User: The target is a MarR-family transcriptional regulator from Actinomycetes, and the binder is a 63-residue minibinder. All structures and binding outcomes discussed here are computed by models; none has been measured.
Target sequence: MPHEGVEQDEHERDHLLREIERLNGQMEEAVLAALLQYLIRMNLTIPQLRVLMLLVTSEKGATGRDLAAAFDVSMASMSTMLDRLVSQGVAARTLDPDDHRVRRVHATPLGTSVTRRLLVTRPFRSDILAHLRVEDLRALEQGFRAVSEQITRMDGKE
Starting binder, the first parent: SKEEIEELRSIEEKAGKAFEKVIKHVEESGREGAEEIREQLLNMKNYLKELIALLIEEAEEEE

Computed backbone of the complex, before any changes:
């Protein structure tokens, strides 16, 4: 419902911005917690994680030969590392479309999710959102709140 | 559980549409700083999608 007072719109705007910032922070904490859970469960060694991070940045994927050279390990050692990553579901092998004798390894969507926070982090900027219309802030807050409420229900296991 | 997964997907769709609508409003406004606002909104949308995907994976493990 529209209100006539500028004072009421400023209060609602401030409230929405604070709630959006708070809810976004909860989302970021939940993502970090989930990623740590995956890392613990996978029990990956530091070299295995480094291989996965390289795969996430490779558009065409990489061959086992190139990976073994890049990490200065034997082909046998790299094959074992890649088998572990594939068995964990964070990497996959495909045939090179230009040369079917070549197999490439690439990160899966899960592998990308596990490593994304380690590669790039951008701070939340609520000052940028202060320029949005109140109706747009309402829409964003409702979307965030729906996610936050679902997380709470799953944590509470009612 | 399957109910939790379906609920998560419904929430992702609704929240995603809200982000898309707001992004469209920002693009149509022509306001100064629109590109920076758009980038921030896309980042927030992508974080939400990542979180939902991770929660779905967790819910599938409990089957």
């Amino acid at each position: 419902m529209p209100h006539e007072g500028v004072e009421q719109d400023e209060h609602e705007r401030d409230h929405l911005l604070r709630e959006i910032e708070r809810l976004n922070g909860q989302m970021e904490e939940a993502v970090l917690a989930a990623l740590l859970q995956y890392l613990i469960r996978m029990n990956l060694t530091i070299p295995q994680l480094r291989v996965l991070m390289l795969l996430v940045t490779s558009e065409k994927g990489a061959t086992g030969r190139d990976l073994a050279a890049a990490f200065d390990v034997s082909m046998a050692s790299m094959s074992t590392m890649l088998d572990r990553l594939v068995s964990q579901g964070v990497a996959a092998r495909t045939l090179d479309p230009d040369d079917h004798r070549v197999r490439r390894v690439h990160a899966t969507p899960l592998g990308t999710s596990v490593t994304r926070r380690l590669l790039v982090t951008r701070p939340f900027r609520s000052d940028i959102l202060a320029h949005l219309r109140v109706e747009d802030l309402r829409a964003l807050e409702q979307g965030f709140r729906a996610v936050s409420e679902q997380i709470t229900r799953m944590d509470g296991k009612e | 559980s399957k109910e939790e997964i379906e609920e998560l997907r419904s929430i992702e769709e609704k929240a995603g549409k809200a982000f898309e609508k707001v992004i469209k409003h920002v693009e149509e406004s022509g306001r100064e700083g629109a590109e920076e606002i758009r980038e921030q909104l896309l980042n927030m949308k992508n974080y939400l999608k990542e979180l939902i995907a991770l929660l779905i994976e967790e819910a599938e493990e409990e089957e």
How do A18I, F19W and E50Q together affect the predicted favourability of binding?

Model: It is predicted to be essentially unaffected, so the parent stays. On the binder's helix 1, Ile18 rests on the target's Ala139 just as Ala18 did. Trp19 keeps Phe19's contacts with Leu140 and Phe144 and adds Gly143. On helix 2, Gln50 settles against Arg116, which Glu50 only grazed. Elsewhere, binder Glu39 loses its salt bridge with Arg122, which may offset these small gains.

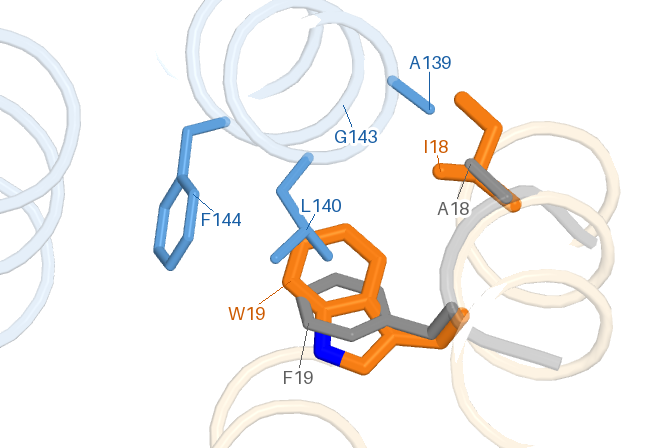
F19W and A18I beside the target's Ala139, Leu140, Gly143 and Phe144, with old side chains gray, new ones orange and target residues blue. Here and below, any dashes link polar atoms that lie close in one sampled model; a bond that most other predictions lack is treated as absent in the text.

User: Next come L54G and E57Y, both on helix 2. How does this mutant compare with the parent?

Model: It is predicted to bind comparably, and the parent is kept. Leu54 covers the target's Ala34, Leu35 and Tyr38; Gly54, with no side chain, holds none of them. Tyr57 gains Leu110, where Glu57 merely brushed Tyr38. The new aromatic contact may make up for the lost leucine, but the pair was not separated.

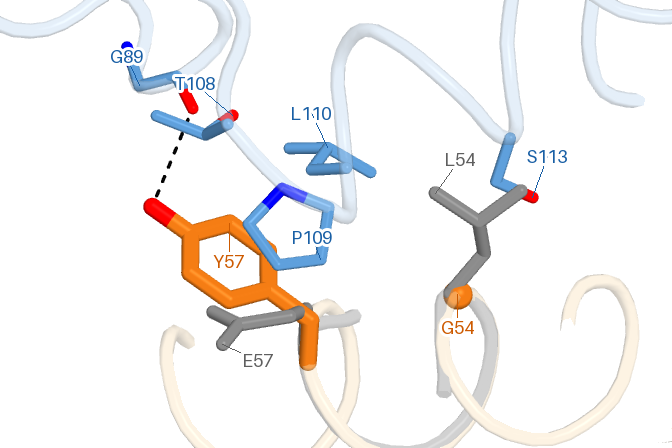
L54G and E57Y near the target's Thr108, Pro109, Leu110 and Ser113, with the old binder laid onto the new pose.

User: Are V22L on helix 1 and Y47Q on helix 2 expected to increase affinity?

Model: No; a decrease is expected, and the parent stands. In the parent, Val22 packs against the target's Leu132, Asp136 and Leu140, while Tyr47 lies on Arg117. The model cannot place either replacement reliably, so the contacts don't explain the drop, nor do they show which change causes it.

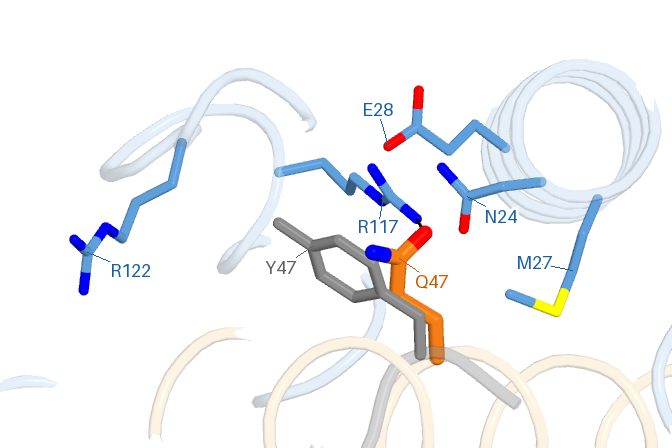
Y47Q with the target's Asn24, Met27, Glu28, Arg117 and Arg122.

User: Would a mutant with R31W in the loop, plus M44K and E58H on helix 2, bind less well than the parent?

Model: No, about as well, by prediction; the parent remains. Met44 packs on the target's Phe124, Leu129 and Phe144. Lys44 keeps the two phenylalanines, drops Leu129, and gains a hydrogen bond to Asn24 and a salt bridge with Glu28. Trp31 still covers His131 but loses Arg31's hydrogen bond to that residue's backbone. His58 has no steady contact, and Glu58 had only a glancing one. The lysine's new polar contacts may balance the losses.

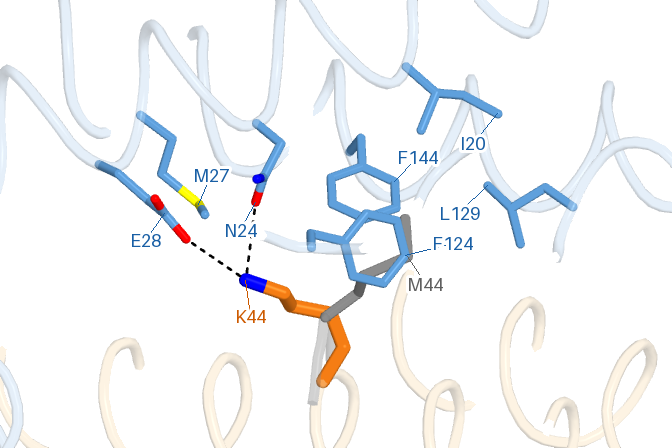
M44K among the target's Asn24, Glu28, Phe124, Leu129 and Phe144.

User: Are L8I on helix 1 and E57T on helix 2 tolerated without loss of affinity?

Model: No, affinity is predicted to fall, so the parent is unchanged. Yet Ile8 still packs on the target's Gln150 and Met154, as Leu8 did, and Thr57 gives up only Glu57's light touch on Tyr38. The contacts don't account for the result, and the two changes were not tested apart.

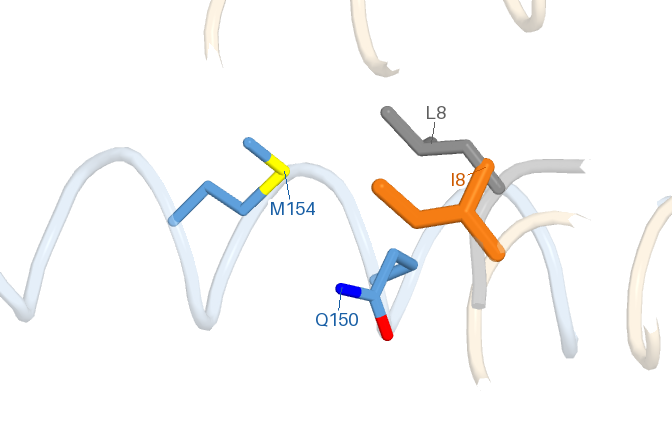
L8I against the target's Gln150 and Met154.

User: What does L41Y, alone on helix 2, do to the favourability of binding?

Model: It goes down in the prediction, and the parent stays. Leu41 packs on the target's Leu129 and Leu140. Tyr41 keeps Leu129, loses Leu140, and picks up Phe124, Ile128 and a hydrogen bond to the backbone of Arg125. But the whole pose shifts: binder Val22 loses Asp136 and binder Glu36 loses Ile128. The larger ring probably does not fit this site without disturbing its neighbours.

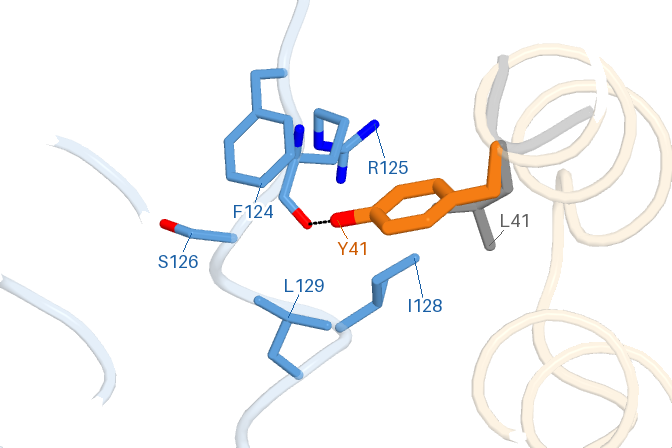
L41Y near the target's Phe124, Arg125, Ile128 and Leu129, with the old binder laid onto the new pose.

User: Following L48I, also on helix 2, how does the binder compare with the parent?

Model: It is predicted to bind better, and this mutant becomes the new parent. Leu48 packs on the target's Val147; Ile48 keeps that contact and adds Phe144. Nearby, binder Gln40 also gains Ile128. The two side chains are equally hydrophobic in character and equal in size, so the benefit probably comes from isoleucine's different shape.

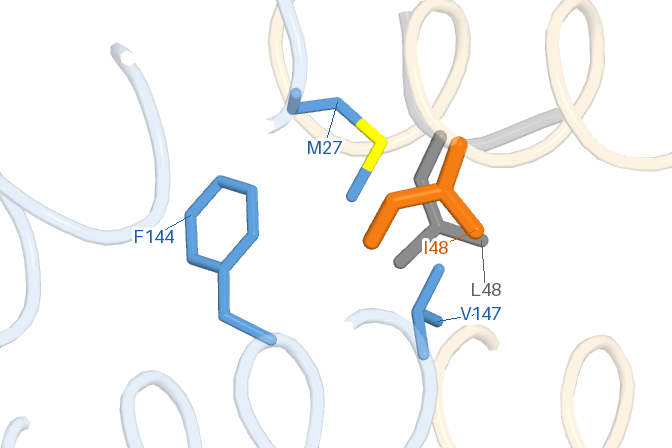
L48I beside the target's Met27, Phe144 and Val147.

User: Is R31F, a single change in the loop, expected to increase affinity?

Model: No; no change is expected, and the parent is retained. Arg31 packs on the target's His131 and hydrogen-bonds to its backbone. Phe31 keeps the packing but cannot make that hydrogen bond with its side chain. Binder Ile37 gains His131 while binder Gln40 loses Arg125, so small gains and losses may cancel.

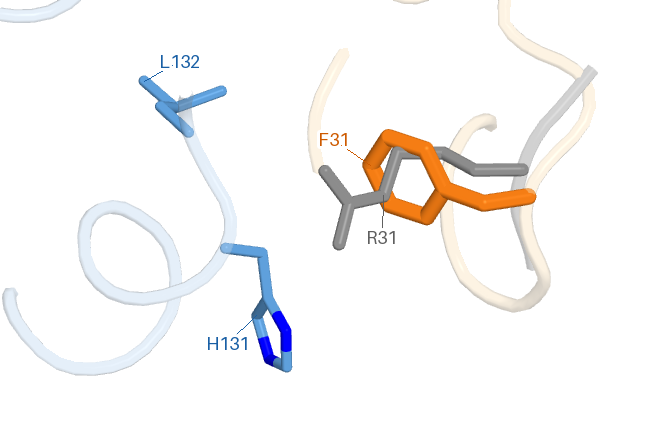
R31F close to the target's His131 and Leu132.

User: Would F19Y on helix 1 with E36F on helix 2 bind less well than the parent?

Model: Yes, less well, according to the prediction; the parent holds. Tyr19 touches the same target residues as Phe19, Leu140 and Phe144. Phe36 still packs on Ile128 but loses Glu36's salt bridge with Arg125. That lost charge pair is a plausible cause, though the tyrosine's added hydroxyl cannot be ruled out.

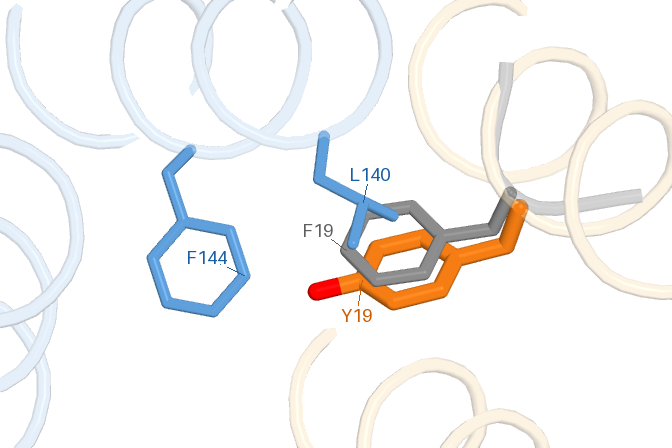
F19Y facing the target's Leu140 and Phe144.

User: Is E61Q, near the end of helix 2, tolerated without loss of affinity?

Model: Yes, it is tolerated with predicted affinity unchanged, and the parent stays. Glu61 forms a salt bridge with the target's Arg41; uncharged Gln61 hardly reaches it. That outlying charge pair probably contributes little.

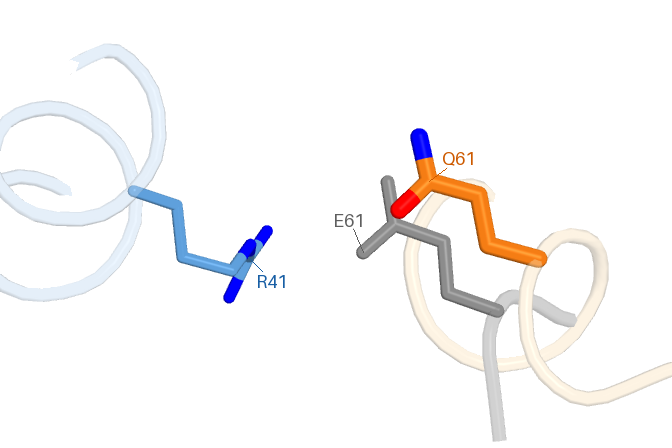
E61Q next to the target's Arg41.

User: How is favourability affected by E7G, E12N and A18N, all on helix 1?

Model: It is predicted to stay about the same, so the parent is not replaced. Gly7 abandons Glu7's hydrogen bond to the target's Gln150 and its salt bridge with Arg153. Position 12 has no steady contact before or after. Asn18 keeps Ala18's packing on Ala139 and adds a hydrogen bond to that residue's backbone, which may compensate for what is lost at position 7.

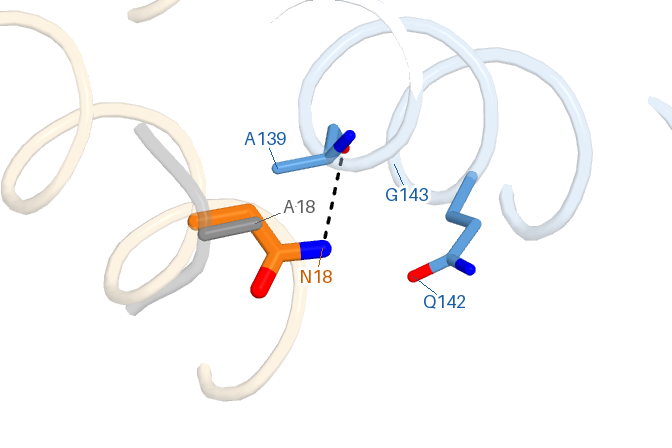
A18N with the target's Ala139, Gln142 and Gly143.

User: With G33Y in the loop, how does the mutant compare with the parent?

Model: It is predicted to bind comparably, leaving the parent in place. Gly33 touches nothing steadily, whereas Tyr33 packs on the target's His131. In exchange, binder Arg31 loses its packing on His131, and binder Glu36 loses its salt bridge with Arg125. The new aromatic contact seems to come at its neighbours' expense.

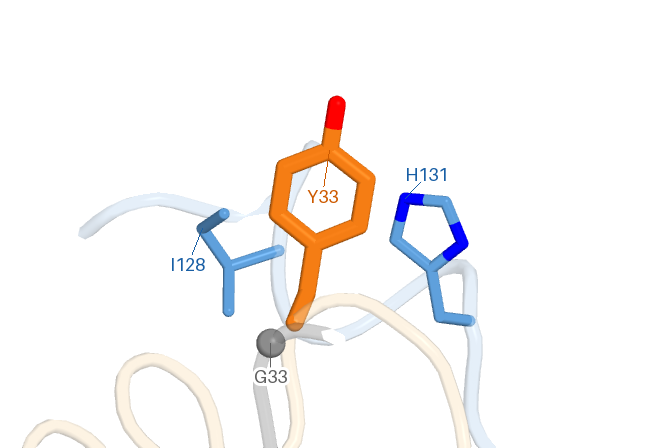
G33Y near the target's Ile128 and His131.

User: Are E7G and A18N on helix 1, joined by Y47D on helix 2, expected to increase affinity?

Model: Yes, an increase is expected, and this mutant becomes the parent. Gly7 and Asn18 make the trades just described. Tyr47 packs on the target's Met27, Glu28 and Arg117; Asp47 keeps Met27 and forms a salt bridge with Arg117, despite sitting near the like-charged Glu28. E7G and A18N made no difference alongside E12N, which points towards Y47D, but it was never tested alone.

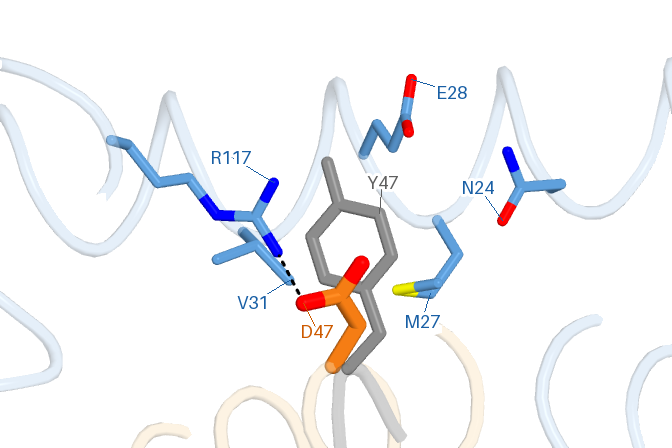
Y47D among the target's Met27, Glu28, Val31 and Arg117.

User: Would N46E, a single change on helix 2, bind less well than this parent?

Model: No, about as well, the model predicts; the parent is kept. Neither Asn46 nor Glu46 has a steady contact with the target. Elsewhere, binder Glu4 gains a salt bridge with Lys157 while binder Glu50 loses one with Arg117, and these may roughly cancel.

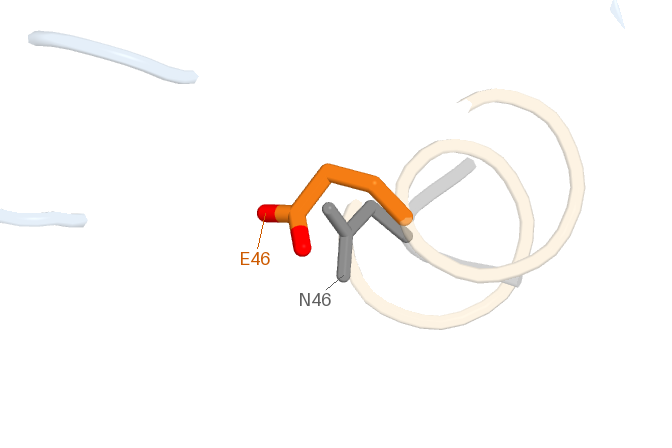
N46E, with no target residue close enough to be drawn.

User: Is N46E tolerated when E50L, also on helix 2, is added?

Model: Yes, and predicted affinity even improves, making this the new parent. Glu50 hydrogen-bonds to the target's Ser113 and pairs with Arg117. Leu50 gives up both polar contacts but packs on the same two residues. Glu46 only brushes Ser113 and Arg122. Since N46E alone left binding level, E50L makes the difference here. Hydrophobic packing probably outweighs the lost charge pair, especially as Asp47 still pairs with Arg117.

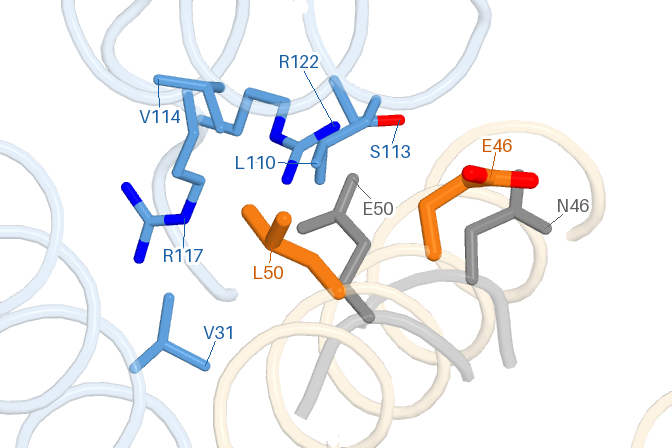
E50L and N46E by the target's Ser113, Val114, Arg117 and Arg122.

User: What do E4D on helix 1 and K49Q on helix 2 do to favourability?

Model: The prediction shows no real effect, and the parent stays. Glu4 lightly touches the target's Gln150, Met154 and Lys157; the shorter Asp4 packs on Met154. Position 49 has no steady contact with either residue. Both changes keep polar side chains at the margin of the interface, so a small effect is unsurprising.

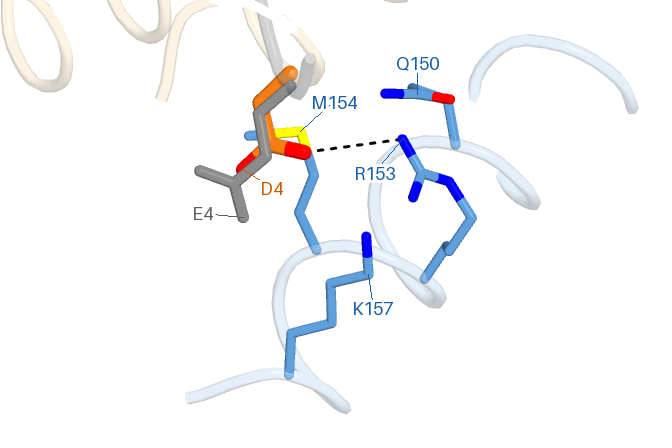
E4D near the target's Gln150, Arg153, Met154 and Lys157.

User: How does a mutant with G7A and L8F on helix 1, and R31Q in the loop, compare with the parent?

Model: It is predicted to bind comparably, so the parent remains. Ala7, like Gly7, only skims the target's Gln150. Phe8 keeps Leu8's packing on Met154 and adds Gln150. Gln31 loses Arg31's hydrogen bond to the backbone of His131 and is left with a slight touch. The larger Phe8 contact may offset that loss.

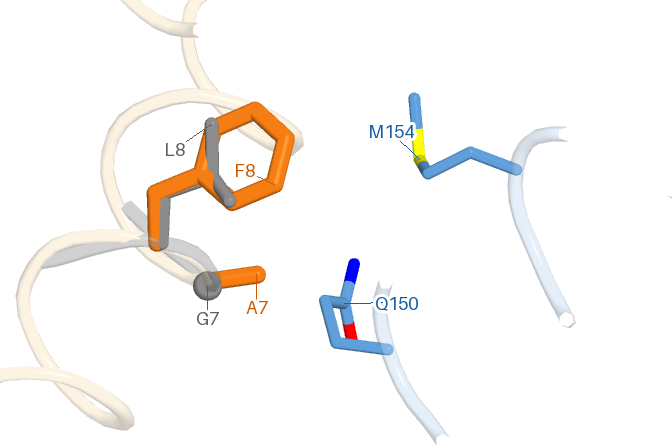
L8F and G7A beside the target's Gln150 and Met154.

User: Are G7K and N18Q, both on helix 1, expected to increase affinity?

Model: No; no change is expected, and the parent is retained. Lys7 packs on the target's Gln150 but sits near Arg153, which is also positive. Gln18 keeps Ala139 and exchanges Asn18's hydrogen bond to that residue's backbone for one to Gln142. The gains may be offset by the like charges at position 7.

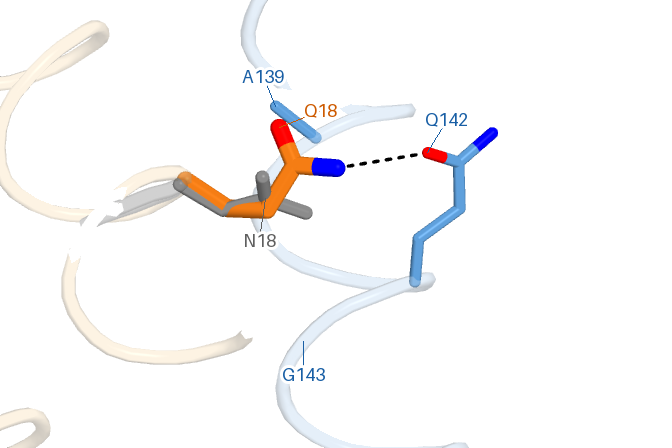
N18Q with the target's Ala139, Gln142 and Gly143.

User: Which design is the best overall, and what does it carry?

Model: The best is the parent that came from N46E with E50L. It combines E7G, A18N, N46E, Y47D, L48I and E50L, and is predicted to bind far better than the starting binder.
Best binder: SKEEIEGLRSIEEKAGKNFEKVIKHVEESGREGAEEIREQLLNMKEDIKLLIALLIEEAEEEE

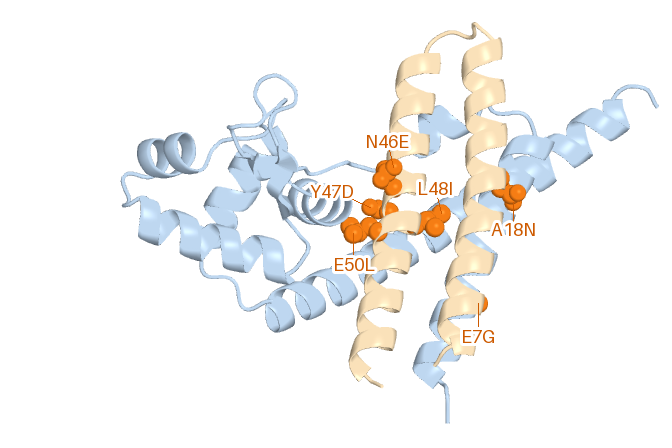
The whole complex, with the target pale blue, the binder pale orange and the side chains that differ from the start as orange spheres.

User: So what does this target want from a binder?

Model: The predictions favor a hydrophobic stripe along helix 2. Leu51 packs on the target's Met27, Ala30, Val31 and Ile151, and Ile48 on Met27 and Phe144. Position 48 prefers isoleucine to leucine, position 50 prefers leucine to glutamate, and position 41 wants leucine rather than a bulky tyrosine. Leu54 fills a greasy patch, but its loss was tolerated alongside E57Y.

On helix 1, Ile11, Phe19 and Val22 supply hydrophobic contacts. Position 19 accepts tryptophan in company; tyrosine appeared only in a weaker pair. Position 18 accepts small or polar side chains, and even isoleucine, in the combinations tried.

Near the target's Arg117, Arg122 and Arg125, acidic side chains suit positions 47 and 36. The case for Asp47 is promising but not isolated, and E36F was tested only with F19Y.

Positions 7, 31, 33, 46 and 61 look forgiving, so they are poor places to seek large gains. Avoid oversized side chains in the tight helix 2 contacts, and don't assume that an extra contact means stronger binding: Tyr41 and Tyr33 both gained contacts without a predicted benefit.